# Reviewing a minibinder against a pentapeptide repeat protein

The target is a pentapeptide repeat-containing protein from Pseudomonadaceae.

Target sequence: MKTFLLCAALLGAGLAQAADDIDDVRVIAGCRLEPGARCAKADLRGADLRNLDLGRIDLAGADLSGARAVAIQAWGLFAQGAQWQGADLTAAYLEFARLSGGRLHQATLRAADLEMTWLSRADLKGADLRDANLQEVKLAEANLEDADLRGSKVRFGNFQGSNMQGCKDCPAGWQ

Starting binder: MSIKYPNFSEEEYEELIEYMRERGLTDEQIELYLKLANKHNQEDPSSILTDEELRQIRKLRSIVYN

Computed backbone of the complex, before any changes:
């Protein structure tokens, strides 16, 4: 209990940092949260990114573990090698995003639009992909162990060499 | 060692082309779609679609997958 209260007090101090937005653009850990920004390797753990327009933002190698990214507008996002463990990307717009090598363990991608998204070698173990749009997705060599693809659209997706152990409704014929 | 996703396979192109014809795209629209898709389907950042190219392929894809 005391530890959580100290964390809350530190979060209050963190709000002072967010008040440094000069042009109404939110800044977290030096990352300007606007389309096209250069935020490679930014520390965005647990950040509230809901409903932001972050088209073509560079988040390569960034840490977005536990981020709240429901309905994020991120067409063409660059996030190669980024960490999304436990992040909530429900209904996110990620068409044409580049997430290759990303760590998406236990991420929630329910109803996300991942059409033509690069996810080669991404680790999606335990990810919730129910009702996602995965048409023309690039999931070669991805880890889909225990992922849930029920209701997803997978036409013309590439699942070559992916690990589908325990996957619900992963497409057949790719092993 | 398998290290990256290749471009569309010949079989994928043939299947996609037939599907696009079934959805009503013209040969010119199919050629544009494939040119832009091939540019995007290279993992090298130097192949990044421009804003106009992204708008064009998103419009064509809404016909194909709508």

Every structure and binding outcome here is computed, not measured.

## A37D/R58K

In the binder's second helix, A37 grazes target M116, while R58 in the third lies against target W75 and F96. In this binder, A37D/R58K is predicted to reduce binding sharply, so the starting design remains the template, the best so far and the base for the next variant. No reliable pose emerges. A carboxylate beside methionine could be costly, as could losing arginine's flat guanidinium against aromatic rings.

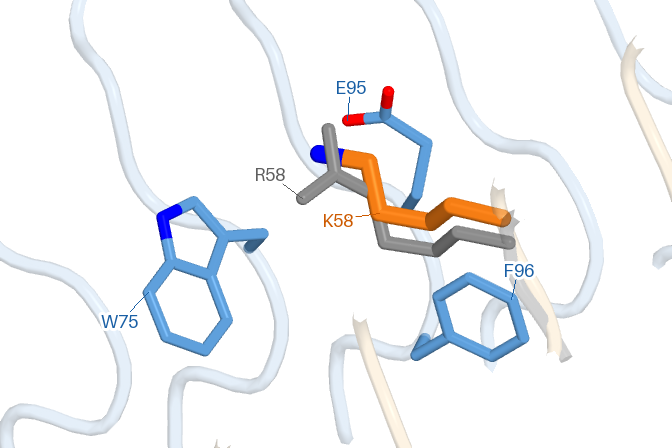
R58K near target W75, E95 and F96, with the old side chain gray, the new one orange and target residues blue. In every panel, a dashed line is a polar contact in that particular model; the text counts only contacts that most of the models share.

## N41L/Q42V

Binder N41, in helix 2, packs against and hydrogen-bonds to target K138. Q42, in the following loop, makes a backbone hydrogen bond to target R98. Were the binder to take on N41L/Q42V, the expected result would be a loss of binding. The pose is again uncertain, so explanations are tentative: leucine cannot hydrogen-bond to the lysine, and branched valine may strain the loop.

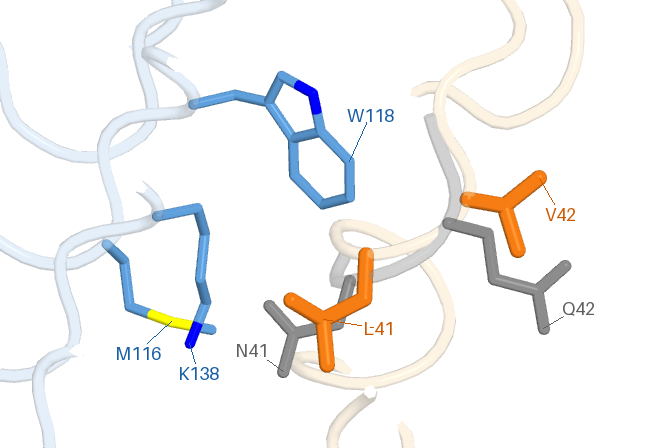
N41L/Q42V near target M116, W118 and K138.

## E43L/I57L

Binder loop residue E43 rests on target W118, hydrogen-bonds to S100 and forms a salt bridge with R121. Binder I57, in helix 3, meets target F96. The E43L/I57L variant is predicted to bind more loosely than the template. L57 keeps target F96 and adds M116, but L43 retains only the W118 packing. The missing polar contacts are the likelier cause.

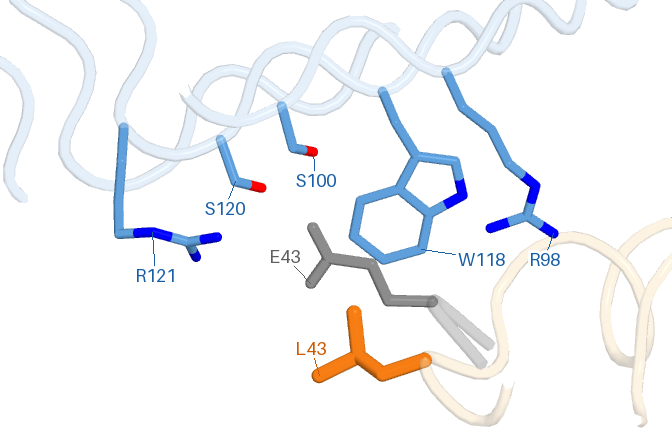
E43L near target R98, S100, W118, S120 and R121.

## N41Q/L54M

Binder N41 engages target K138, and L54 in helix 3 sits against target F96. N41Q/L54M is likely a setback for predicted binding. Q41 preserves the hydrogen bond and also reaches target M116, while M54 adds target W75. These contacts do not explain the decline, though longer, more flexible side chains may cost more to hold in place.

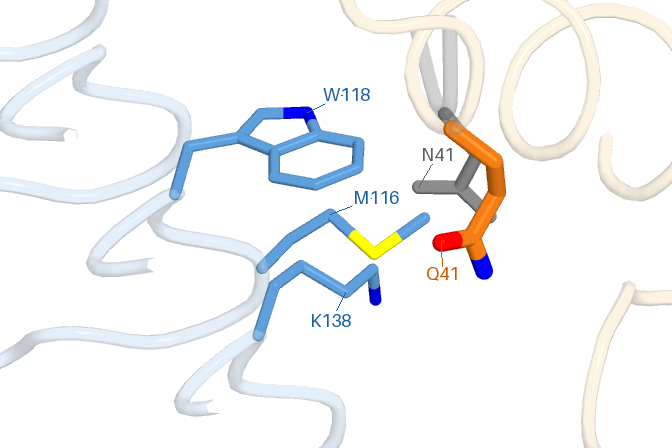
N41Q near target M116, W118 and K138.

## I48V/D51T

Binder I48, in the loop before helix 3, lies on target F78. D51, in that helix, packs against target R56 and pairs with its charge. With I48V/D51T, modelled binding is enhanced, and this variant becomes the template. V48 still meets target F78, whereas T51 only brushes R56. The salt bridge appears dispensable, but the contacts reveal no clear source for the gain.

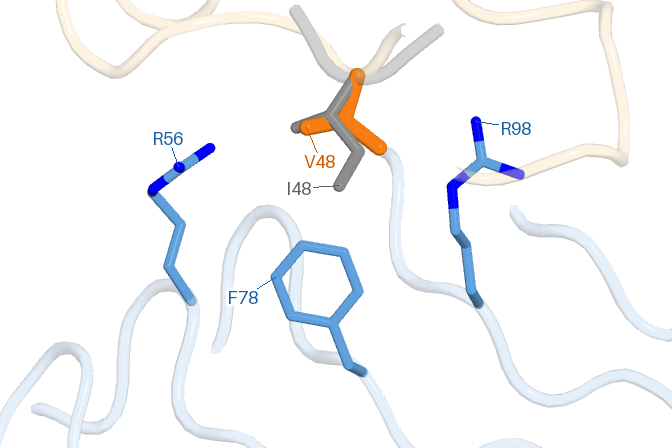
I48V near target R56, F78 and R98.

## Y5P/E43F

Y5, in the binder's opening loop, lightly touches target M116 and E136. Binder E43 contacts target S100, W118 and R121, and now also R98 through a backbone hydrogen bond. In this binder, Y5P/E43F greatly reduces predicted binding. P5 has no lasting target contact, and F43 merely skims target R98. A phenyl ring probably cannot satisfy the polar groups around W118, though proline may contribute to the loss.

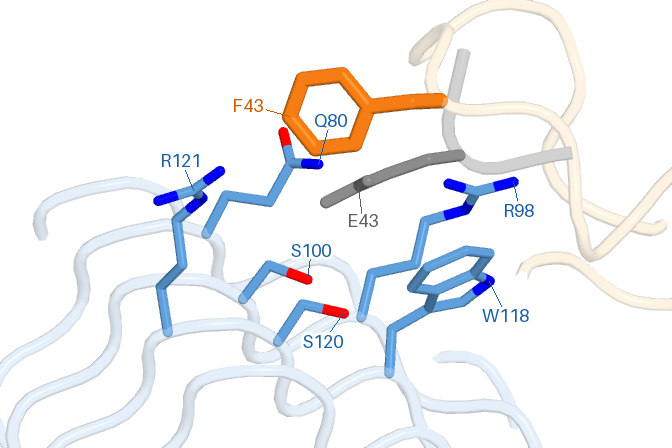
E43F near target Q80, R98, S100, W118, S120 and R121.

## Y5Q/L16A

Binder Y5 sits at the edge of target M116 and E136, and L16 in helix 1 packs against target F156. Adopting Y5Q/L16A would be expected to weaken binding. Q5 grazes target E136 and A16 still reaches F156, but binder Y65 no longer packs on target E136. Both replacements shrink a side chain, which may loosen the fit in this region.

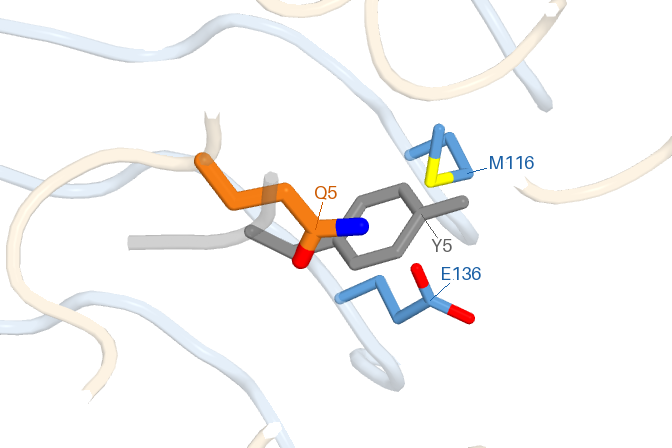
Y5Q near target M116 and E136.

## L16F/E43L

Binder L16 rests on target F156, while E43 ties the loop to target R98, S100, W118 and R121. The L16F/E43L variant is modelled as a far looser binder than the template. F16 adds target E136, yet L43 keeps only W118. Binder Q42 loses its bond to target R98, and binder Y65 its packing on target E136. Removing the acid plausibly unsettles the loop, and the larger ring may compound the damage.

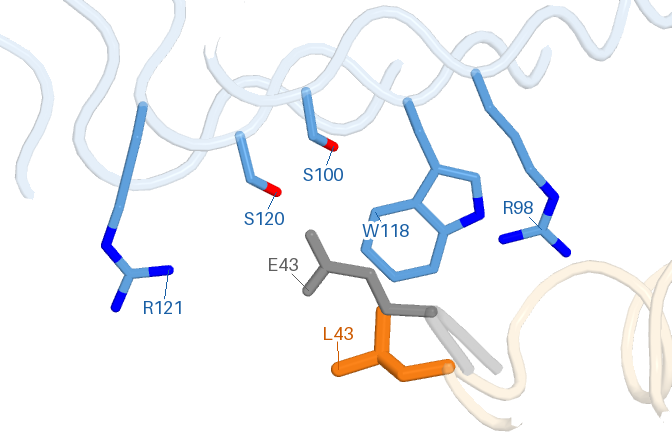
E43L near target R98, S100, W118, S120 and R121.

## L16I/Q42Y

Binder L16 contacts target F156, and Q42 bonds through the backbone to target R98. L16I/Q42Y is a predicted setback. Both contacts survive, while binder R61 trades salt bridges with target E95 and D113 for one with E136. The cause is unclear, although isoleucine suits a helix less well than leucine.

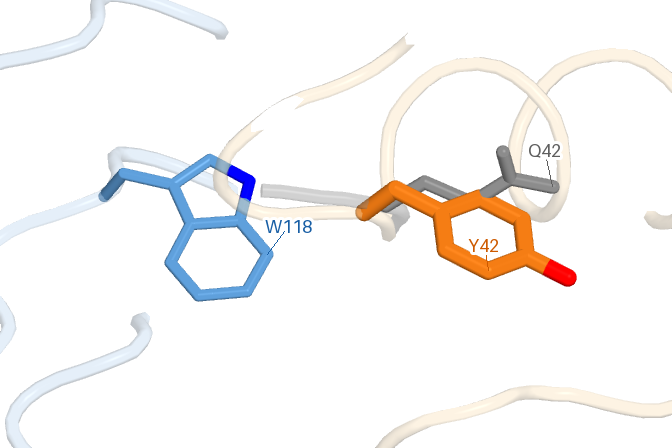
Q42Y near target W118.

## Y5H/N41E

Binder Y5 brushes target M116 and E136, and N41 hydrogen-bonds to target K138. Under Y5H/N41E, computed binding is greatly diminished. E41 forms a salt bridge with target K138, and H5 grazes E136 and K138. However, binder E43 loses its backbone bond to target R98, and binder Y65 stops packing against target E115 and E136. The new charge pair may come at the expense of the surrounding fit.

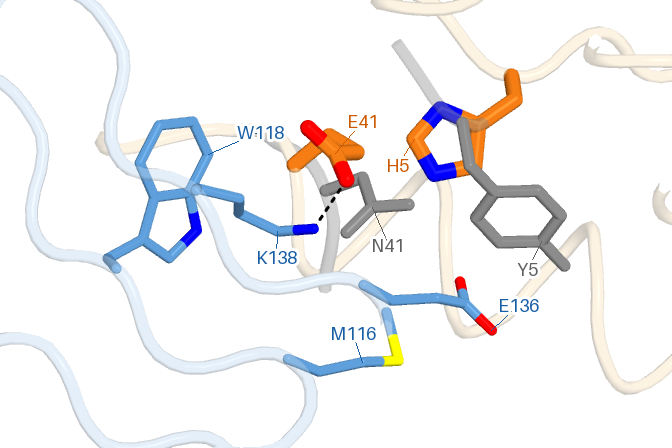
Y5H/N41E near target M116, W118, E136 and K138.

## E15K/L49M

Binder E15, in helix 1, leans on target F156, and loop residue L49 makes a backbone hydrogen bond to target R56. In this binder, E15K/L49M is predicted to reduce binding. M49 keeps that bond and packs on target F96, and binder Y5 settles against target E136, but K15 hardly meets F156. That weakened contact or the charge reversal may outweigh the additions.

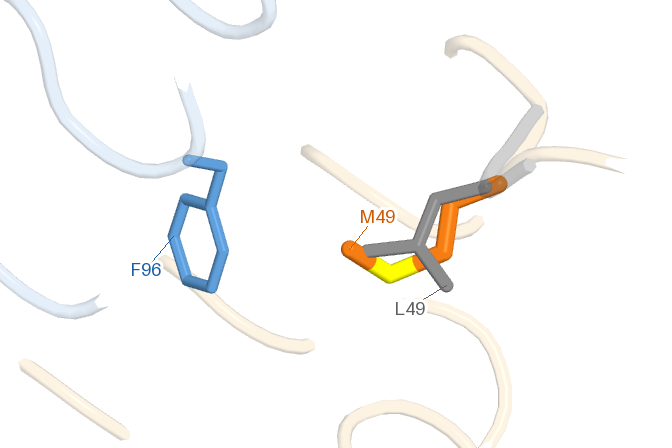
L49M near target F96.

## N7G/E12R

Neither binder N7, in the opening loop, nor E12, in helix 1, has a persistent target contact. Were the binder to take on N7G/E12R, the predicted result would be an improvement in binding, and both replacements enter the template.

R12 packs against target F156 and W174 and hydrogen-bonds to the G157 backbone. G7 skims target N158 and Q160, while binder P6 gains packing on target W118 and a backbone bond to N158. Binder Y5 also packs on target E136, though helix 3 sheds some packing. Arginine suits aromatic faces beside a backbone carbonyl, and glycine may let the loop approach, so either could be responsible.

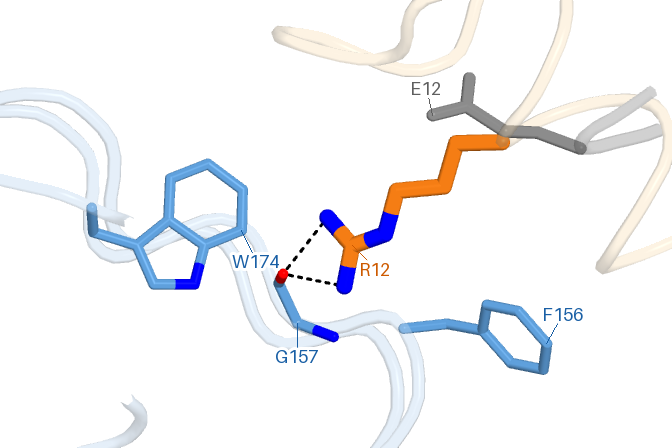
E12R near target F156, G157 and W174.

## E15D/Q42L

Binder E15 now only grazes target F156, and Q42 retains its backbone bond to target R98. The E15D/Q42L variant is expected to bind less tightly than the template. D15 remains marginal, and L42 loses the bond, just brushing target R98 and W118. Binder Y5 loses packing on target E136, and binder R58 its salt bridge to target E95. Glutamine may help shape the loop, although aspartate's poor fit in helices could also matter.

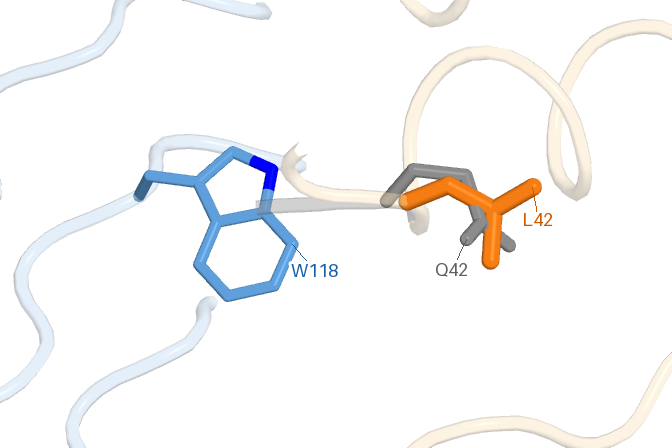
Q42L near target W118.

## Y33N/E43D

Binder Y33, in helix 2, hydrogen-bonds to target E136, and E43 engages target R98, S100, W118 and R121. Y33N/E43D is likely a wash for predicted binding, and the template stays as it is. N33 loses steady contact, but D43 keeps target W118 and forms a salt bridge with R98. Binder S47 gains a backbone bond to target R98, and binder R58 and Y65 gain packing. A shorter acid seems workable because it finds another arginine, though gains and losses may cancel.

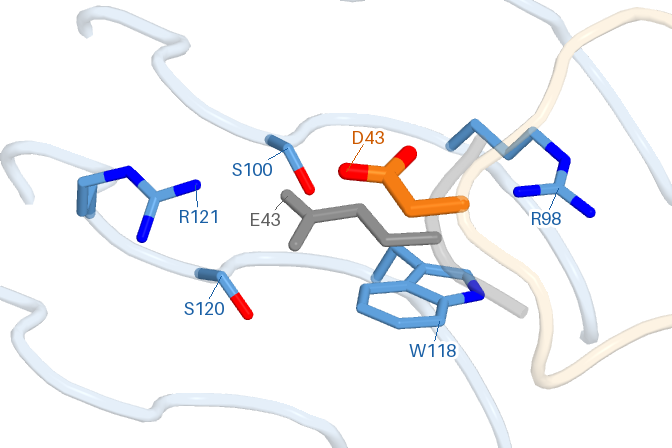
E43D near target R98, S100, W118, S120 and R121.

## R61A/S62K

In helix 3, binder R61 packs against target F96, E115 and M116, forms salt bridges with E115 and E136, and bonds to the Q135 backbone. Binder S62 has no regular partner. With R61A/S62K, predicted binding is enhanced, making this the new template.

A61 only brushes target E115, and K62 makes no stable contact. Elsewhere, binder Y33, L54 and R58 gain packing on target E136, R56 and F96 respectively, while binder L49 leaves F96. Removing a bulky charge may let the helices seat better, and both new residues favor helix. Neither replacement can be credited alone.

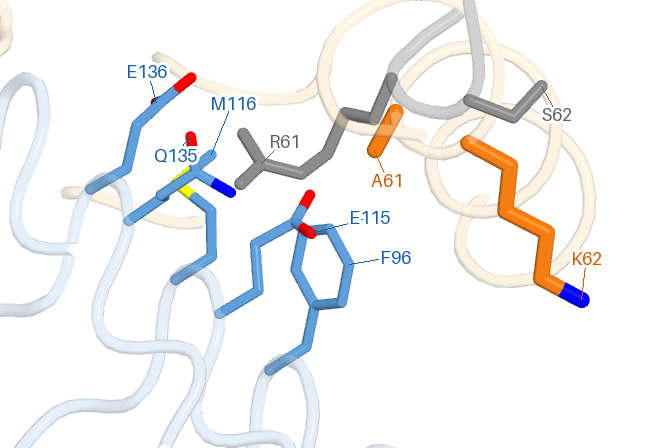
R61A/S62K near target F96, E115, M116, Q135 and E136.

## E15A/E43S

Binder E15 lightly touches target F156. E43 hydrogen-bonds to target S100 and S120, rests on W118 and pairs with R121. In this binder, E15A/E43S reduces computed binding. A15 stays peripheral, S43 keeps only target W118, and binder P6 loses its packing on that ring. Polarity alone seems insufficient at position 43, as serine lacks the charge to pair with an arginine.

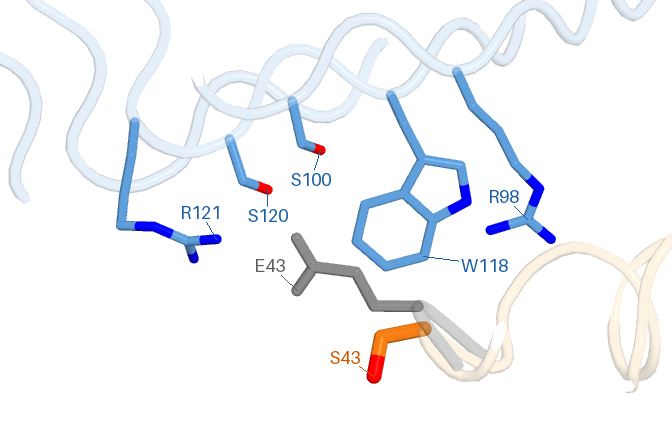
E43S near target R98, S100, W118, S120 and R121.

## Y5M/L49K

Binder Y5 now both packs against and hydrogen-bonds to target E136, and L49 has its backbone bond to target R56. Taking on Y5M/L49K would bring a large predicted loss of binding. M5 scarcely reaches target E136, and K49 loses steady contact. Binder T51 and I57 gain packing, but binder P6 leaves target W118, and binder E43 loses its bond to target S100. Methionine lacks tyrosine's ring and hydroxyl, and lysine may be repelled by target R56.

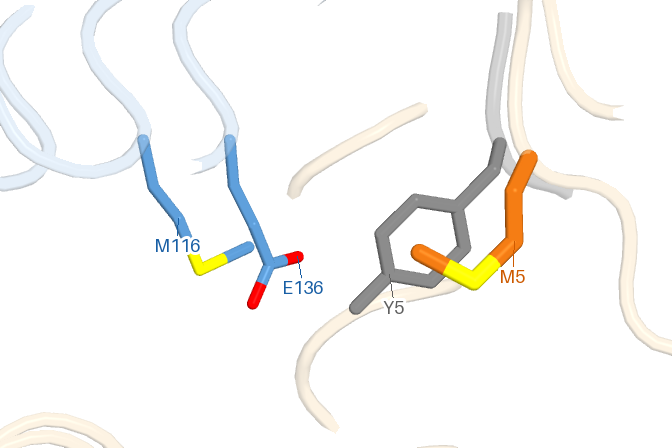
Y5M near target M116 and E136.

## The best design and what the target favors

The best design carries N7G/E12R/I48V/D51T/R61A/S62K. It is predicted to bind far better than the start, with a confidently modelled interface.

Final binder: MSIKYPGFSEERYEELIEYMRERGLTDEQIELYLKLANKHNQEDPSSVLTTEELRQIRKLAKIVYN

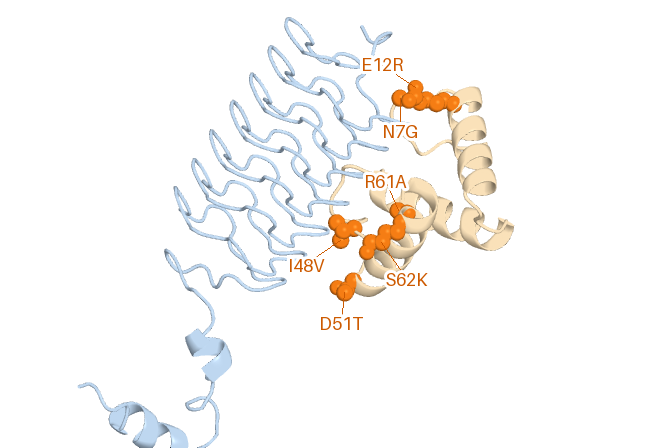
The final complex, with the target pale blue, the binder pale orange and side chains that differ from the start as orange spheres.

The predictions favor covering the target's exposed aromatic rings. Binder V48 meets target F78, while binder L54, I57 and R58 cover target F96, with L54 and R58 also reaching W75. Binder F8, R12, L16, Y19 and Y65 surround target F156, with arginine at 12 extending to W174, alongside glycine at 7. Binder H40, never varied, spans target F96, M116 and W118.

Among polar contacts, the clearest predicted preference is an acid at binder position 43, beside target W118 and its neighboring serines and arginines. Variants with leucine, phenylalanine or serine there all fare worse. The predictions also favor keeping binder Y5 at target E136, N41 at K138, Q42 at R98 and L49 at R56, along with E15 and L16 near F156. All replacements came in pairs, so these individual preferences are inferences.

The models argue against adding bulk or charge merely to make another contact. Variants with extra packing from binder F16, M49 or M54, or a salt bridge from E41, have weaker predicted binding, whereas those with small residues at 51 and 61 improve despite giving up salt bridges.